Student: The target is a RodZ-like C-terminal domain-containing protein from Acidocella, possibly just one domain of it, and the design is a 73-residue minibinder.

Target: MAASADSWVEVTDATGNILFSRVLHAGESWPVPDESGLTLTTGNAGGTEIVTDGKTSAPLGATGVVLHNYVLTPPAAAKSPTPQAATP

Starting binder: SSLAEDEEDLNFFKNKARRLLLKVIGVDVPDDEIEAAIKKVDASGKYSKDDVQQLKDLLMMIKIYEARVKAYQ

Predicted complex (target, then binder):
Amino acid sequence: MAASADSWVEVTDATGNILFSRVLHAGESWPVPDESGLTLTTGNAGGTEIVTDGKTSAPLGATGVVLHNYVLTPPAAAKSPTPQAATP
Amino acid sequence: SSLAEDEEDLNFFKNKARRLLLKVIGVDVPDDEIEAAIKKVDASGKYSKDDVQQLKDLLMMIKIYEARVKAYQ
């Protein structure tokens, strides 16, 4: 997760614990943990971007818009449904 | 964005600041005292740098949204 402009951000895990809460300044980033069920709230959707495999997304929304509970990493079951190959 | 949305966002940041202040200093601070309380926490030097930085960040957001709401007046 990276900021192109000053952006207050809060990352919450699936149990409601706050993993990260601060203003990211332009050019700063925070490495998103490899965990399911993370949500992001940002106080500046236009200055907040997601970095995946070294590639930065478009801004999450408009400048100065608060975006609540954006799915940062989906729940494990929803992100990659694994076909159940179990036999009866 | 609308005035109602900016007022809701202002309240969101005030509530976050009050909850963090309660956790950090053990006191439920009224909305109109949030800025003074954060400045005292910062000036005291008694609290963790992470807690102080989070409070200062929330105060910055509160001031931004106070200005946005005022611009509708």

Where is the site?

Tutor: It spans the target's strand residues Trp8, Glu10, Ser21, Arg22, Val23 and Thr41, and loop residues Ile18, Gly43, Gly64, Val66 and His68. The binder meets it with helices 1 and 3. All structures and binding effects here are computed, not measured.

Student: In helix 3, the binder's Tyr65 rests on the target's Val66 and hydrogen-bonds to the Gly64 backbone. Is binding predicted to be better with Y65R?

Tutor: Yes, better. Arg65 gives up Val66 but hydrogen-bonds to the backbones of both Gly43 and Gly64. Its long reach and hydrogen-bond donors probably suit these exposed loop backbones. This mutant becomes the working design.

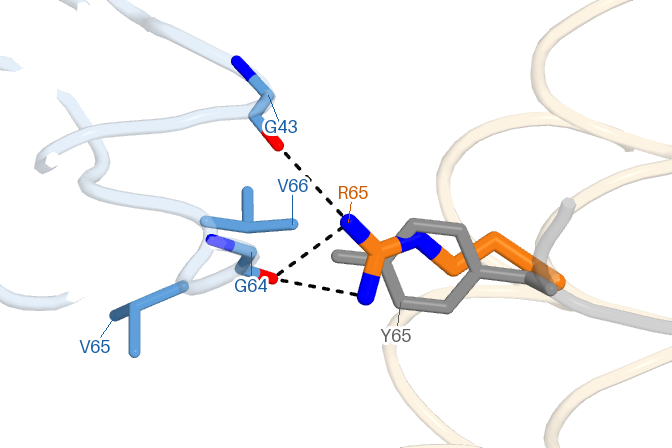
Y65R beside the target's Gly43, Gly64, Val65 and Val66, with the old side chain gray, the new one orange and target residues blue. Dashes in these pictures mark polar contacts in a single prediction; the description keeps to bonds found in a majority of the models.

Student: Gln54, also in helix 3, lies against the target's Ser21. Is binding lost with Q54N?

Tutor: Yes, predicted binding declines. Asn54 only grazes Ser21 and Arg22, though the binder's Met61 picks up contact with Gly43. The amide is now one carbon closer to the helix, likely too short to settle against the strand.

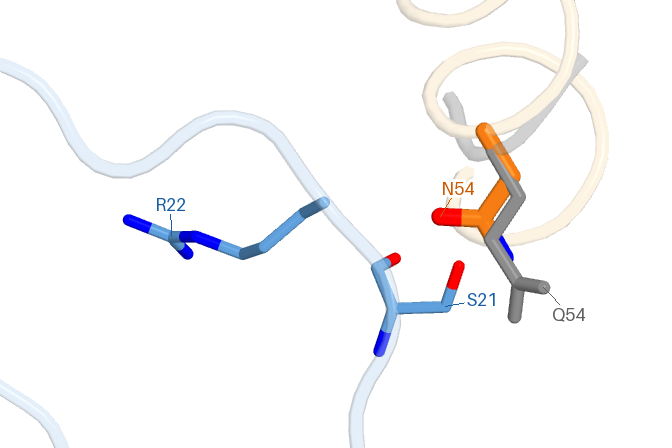
Q54N with the target's Ser21 and Arg22.

Student: Lys16 in helix 1 forms a salt bridge with the target's Glu10. If the K16N mutant were built, would it beat the working design?

Tutor: Probably not; it would fall far short. The prediction gives no reliable binding arrangement. Asparagine is short and neutral, so losing the charge pair is a likely cause.

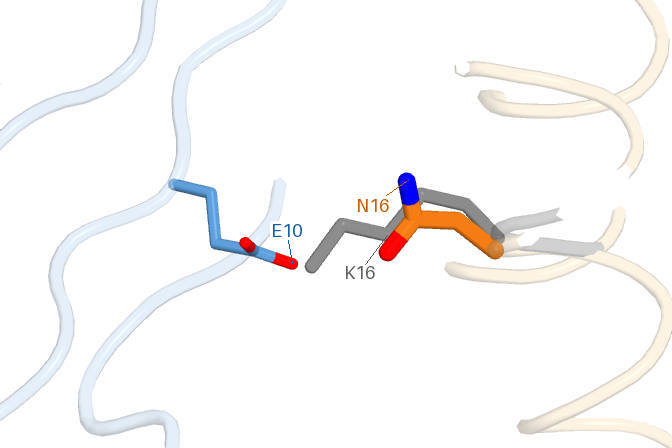
K16N laid onto the earlier design's pose, near the target's Glu10.

Student: Leu58 in helix 3 sits against the target's Trp8. How would you rate L58Q for affinity?

Tutor: Negative, most likely. Gln58 still contacts Trp8, and the binder's Lys16 now touches it too, but a polar amide is presumably a poorer partner for the ring than leucine's hydrocarbon.

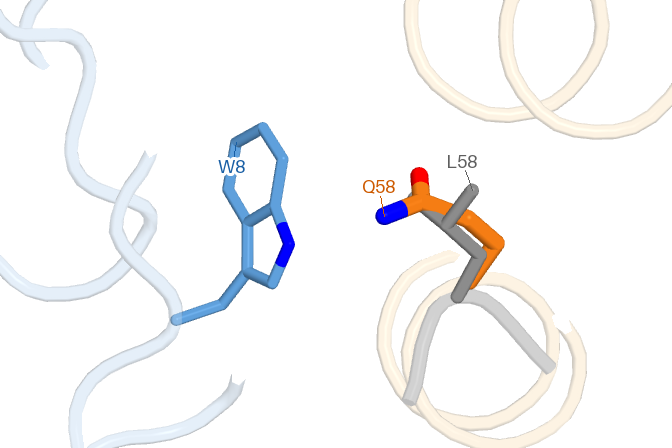
L58Q with the target's Trp8.

Student: Phe13 in helix 1 contacts the target's Trp8 and Val66. Should the binder do better with F13W?

Tutor: No, it is predicted to bind far worse, and its placement becomes uncertain. The larger double ring may not fit the space that phenylalanine fills.

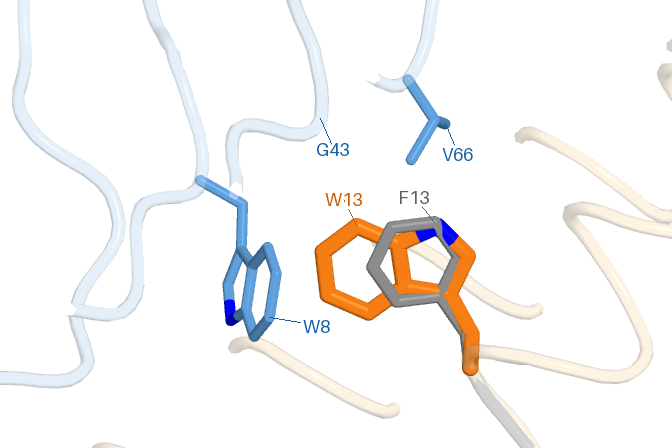
F13W superimposed on the earlier pose, with the target's Trp8, Gly43 and Val66.

Student: Met61 in helix 3 also leans on the target's Trp8. Does M61T cost binding?

Tutor: Yes, predicted binding drops sharply, and no dependable complex emerges. Methionine is long and flexible enough to mold around a ring. Short, branched threonine probably leaves a gap, and it is less comfortable in a helix.

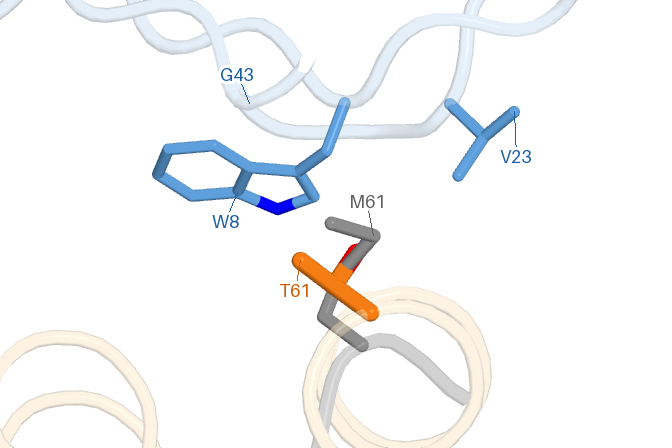
M61T with the target's Trp8, Val23 and Gly43.

Student: Asp9 in helix 1 touches the target's Val66. Would a D9H mutant outdo the working design?

Tutor: Probably not; it would trail by a wide margin. His9 still touches Val66, so the contacts don't explain the drop. The ring may be too bulky here.

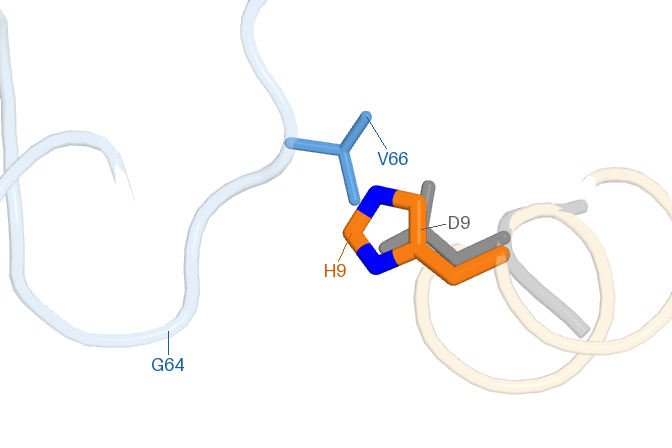
D9H with the target's Gly64 and Val66.

Student: Phe12 in helix 1 contacts the target's Trp8, Thr41 and His68, while Met60 in helix 3 contacts Val23. Are F12E and M60I together positive, negative or null for affinity?

Tutor: Strongly negative, most likely, with no trustworthy pose. Replacing a well-surrounded aromatic ring with a charge looks costly, but branched isoleucine could also fit poorly against Val23. Neither edit appears alone, so the blame can't be assigned.

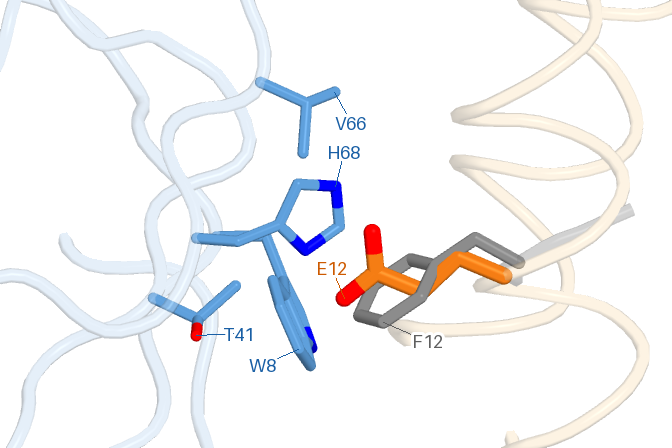
The F12E edit of the double mutant, laid onto the earlier pose, with the target's Trp8, Thr41, Val66 and His68.

Student: Back to Leu58, against the target's Trp8. Is binding expected to improve with L58I?

Tutor: No, it is expected to worsen. Ile58 hardly reaches Trp8, and new contacts from Lys16 to Trp8 and Met61 to Gly43 don't compensate. Since both glutamine and isoleucine fall short, leucine's shape seems to matter along with its hydrophobicity.

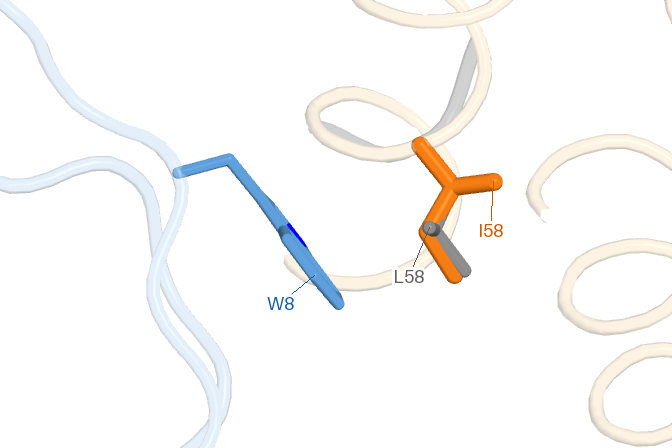
L58I with the target's Trp8.

Student: Asp31 sits in a binder loop and makes no steady contact with the target. Is binding lost with D31N?

Tutor: No, the prediction is a gain. Asn31 also stays clear of the target, while Met61 gains contact with Gly43. That contact appears in weaker mutants too, so the cause is unclear. D31N joins Y65R in the working design.

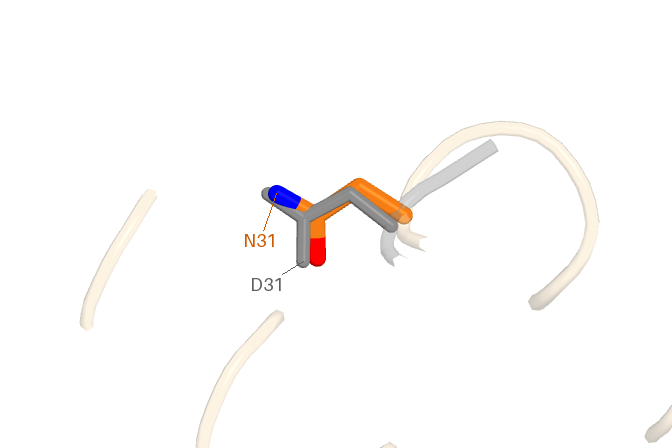
D31N, with no target residue close enough to be drawn.

Student: Phe13 still lies against the target's Trp8 and Val66. If built, would an F13Y mutant beat the working design?

Tutor: Probably not; it would be much weaker, and the prediction can't place it reliably. Tyrosine adds only a hydroxyl. Together with the tryptophan result, that suggests a snug spot that tolerates little extra bulk or polarity.

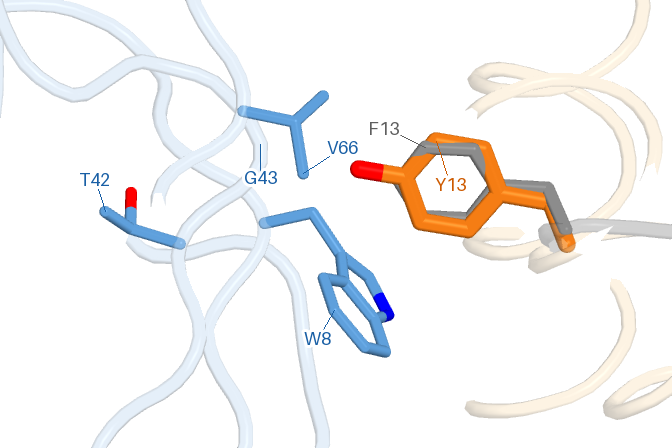
F13Y overlaid on the earlier pose, with the target's Trp8, Thr42, Gly43 and Val66.

Student: Asp57 in helix 3 contacts the target's Arg22 and Val23 and hydrogen-bonds to the Val23 backbone. How does D57Y rate for affinity?

Tutor: Very negative, most likely, and the binding arrangement is left unresolved. A small carboxylate can accept a hydrogen bond from a strand's backbone at close range. Tyrosine probably loses that bond and crowds the strand.

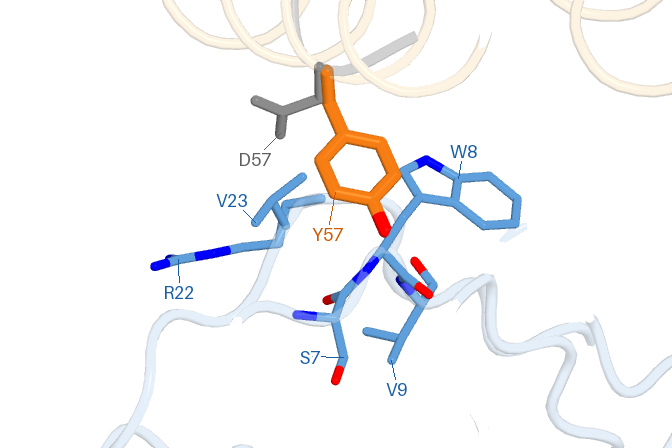
D57Y set on the earlier pose, with the target's Ser7, Trp8, Val9, Arg22 and Val23.

Student: Lys16 lies against the target's Glu10 and forms its salt bridge. Does K16R give better predicted binding?

Tutor: No, worse, though less so than asparagine. Arg16 keeps both the contact and the salt bridge, so these don't account for the decline. Positive charge seems important, and lysine's slimmer tip may fit better.

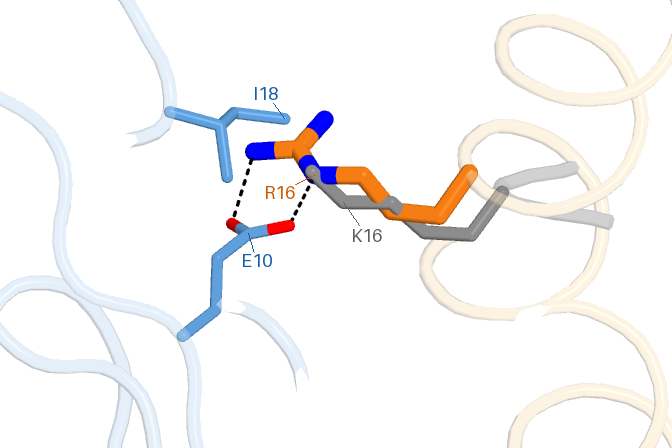
K16R with the target's Glu10 and Ile18.

Student: Asp9 again, beside the target's Val66. Is binding lost with D9I?

Tutor: Yes, predicted binding falls steeply, with no convincing pose. A hydrophobic residue might seem a natural neighbor for valine, but this spot may need something smaller and polar.

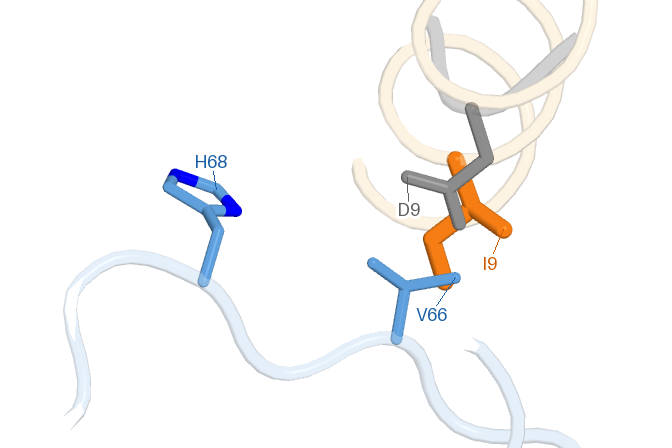
D9I with the target's Val66 and His68.

Student: Take D9N with I38V. Asp9 touches the target's Val66, and Ile38 in helix 2 has no steady target contact. Would that mutant beat the working design?

Tutor: Most likely, yes. Asn9 keeps Val66 and adds a hydrogen bond to the target's His68, while Val38 stays out of contact. The new bond is a plausible reason, but neither edit is isolated, so Val38 may contribute. Both enter the working design.

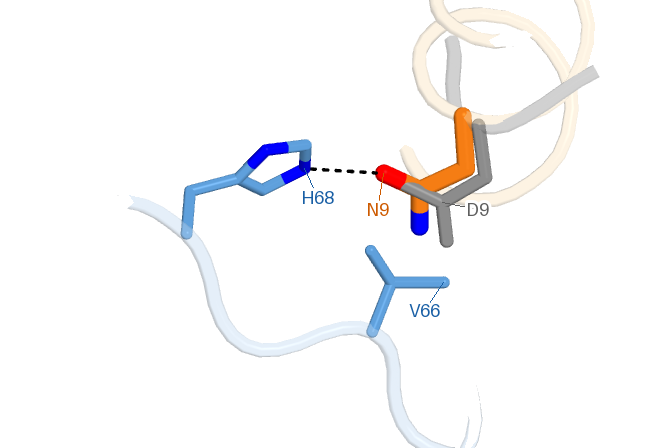
The D9N edit of the double mutant, with the target's Val66 and His68.

Student: Asn9 now touches the target's Val66 and hydrogen-bonds to His68. How would you rate N9L for affinity?

Tutor: Heavily negative, most likely, and the binder has no well-defined position. Leucine's side chain can't make that hydrogen bond. With histidine and isoleucine also faring badly, the position seems to prefer a compact polar residue.

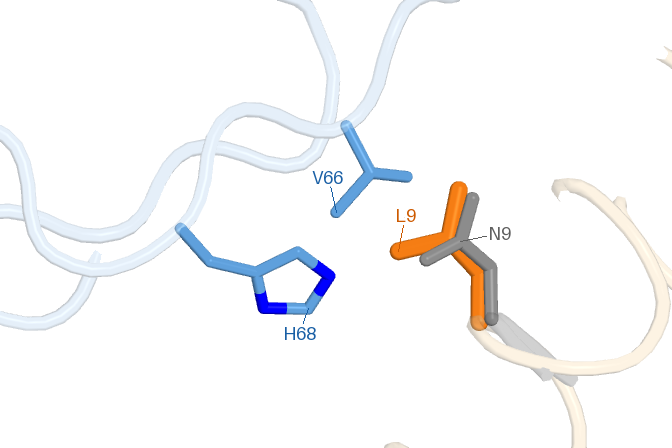
N9L laid onto the earlier pose, with the target's Val66 and His68.

Student: Which design is best overall?

Tutor: The one carrying D9N, D31N, I38V and Y65R. It is predicted to bind far better than the start, with a confidently modelled interface.

Final binder: SSLAEDEENLNFFKNKARRLLLKVIGVDVPNDEIEAAVKKVDASGKYSKDDVQQLKDLLMMIKIREARVKAYQ

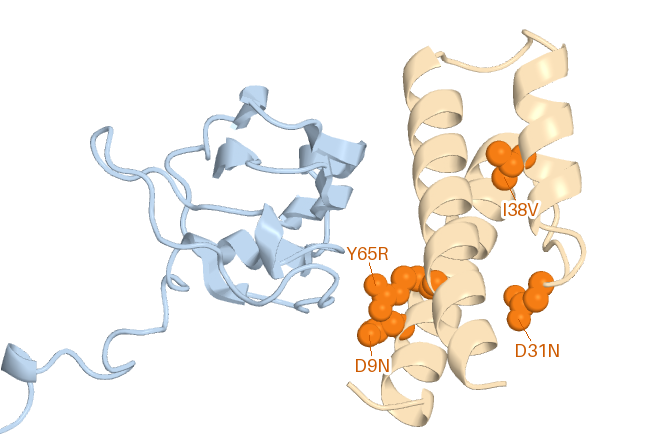
The final complex, with the target pale blue, the binder pale orange and side chains that differ from the start as orange spheres.

Student: So what does this target want from a binder?

Tutor: The predictions favor a closely fitted hydrophobic cluster around the target's Trp8, made of the binder's Phe12, Phe13, Leu58 and Met61. Phe12 also covers Thr41 and His68, and Met60 covers Val23, though those two binder positions are only changed together.

Around that cluster, they favor polar side chains of the right length: Lys16 pairing with the target's Glu10, Asp57 bonding to the Val23 backbone, Gln54 reaching Ser21, Asn9 bonding to His68, and Arg65 bonding to the loop backbone at Gly64. The final model also pairs the binder's Asp50 with the target's Arg22, which no edit tests.

They disfavor bigger rings at binder position 13, histidine or hydrophobic residues at 9, tyrosine at 57, shortening at 16, 54 or 61, and polarity or branching near the backbone at 58. Even swaps as mild as K16R and L58I lower predicted binding, so matching the chemical class without matching the shape appears insufficient.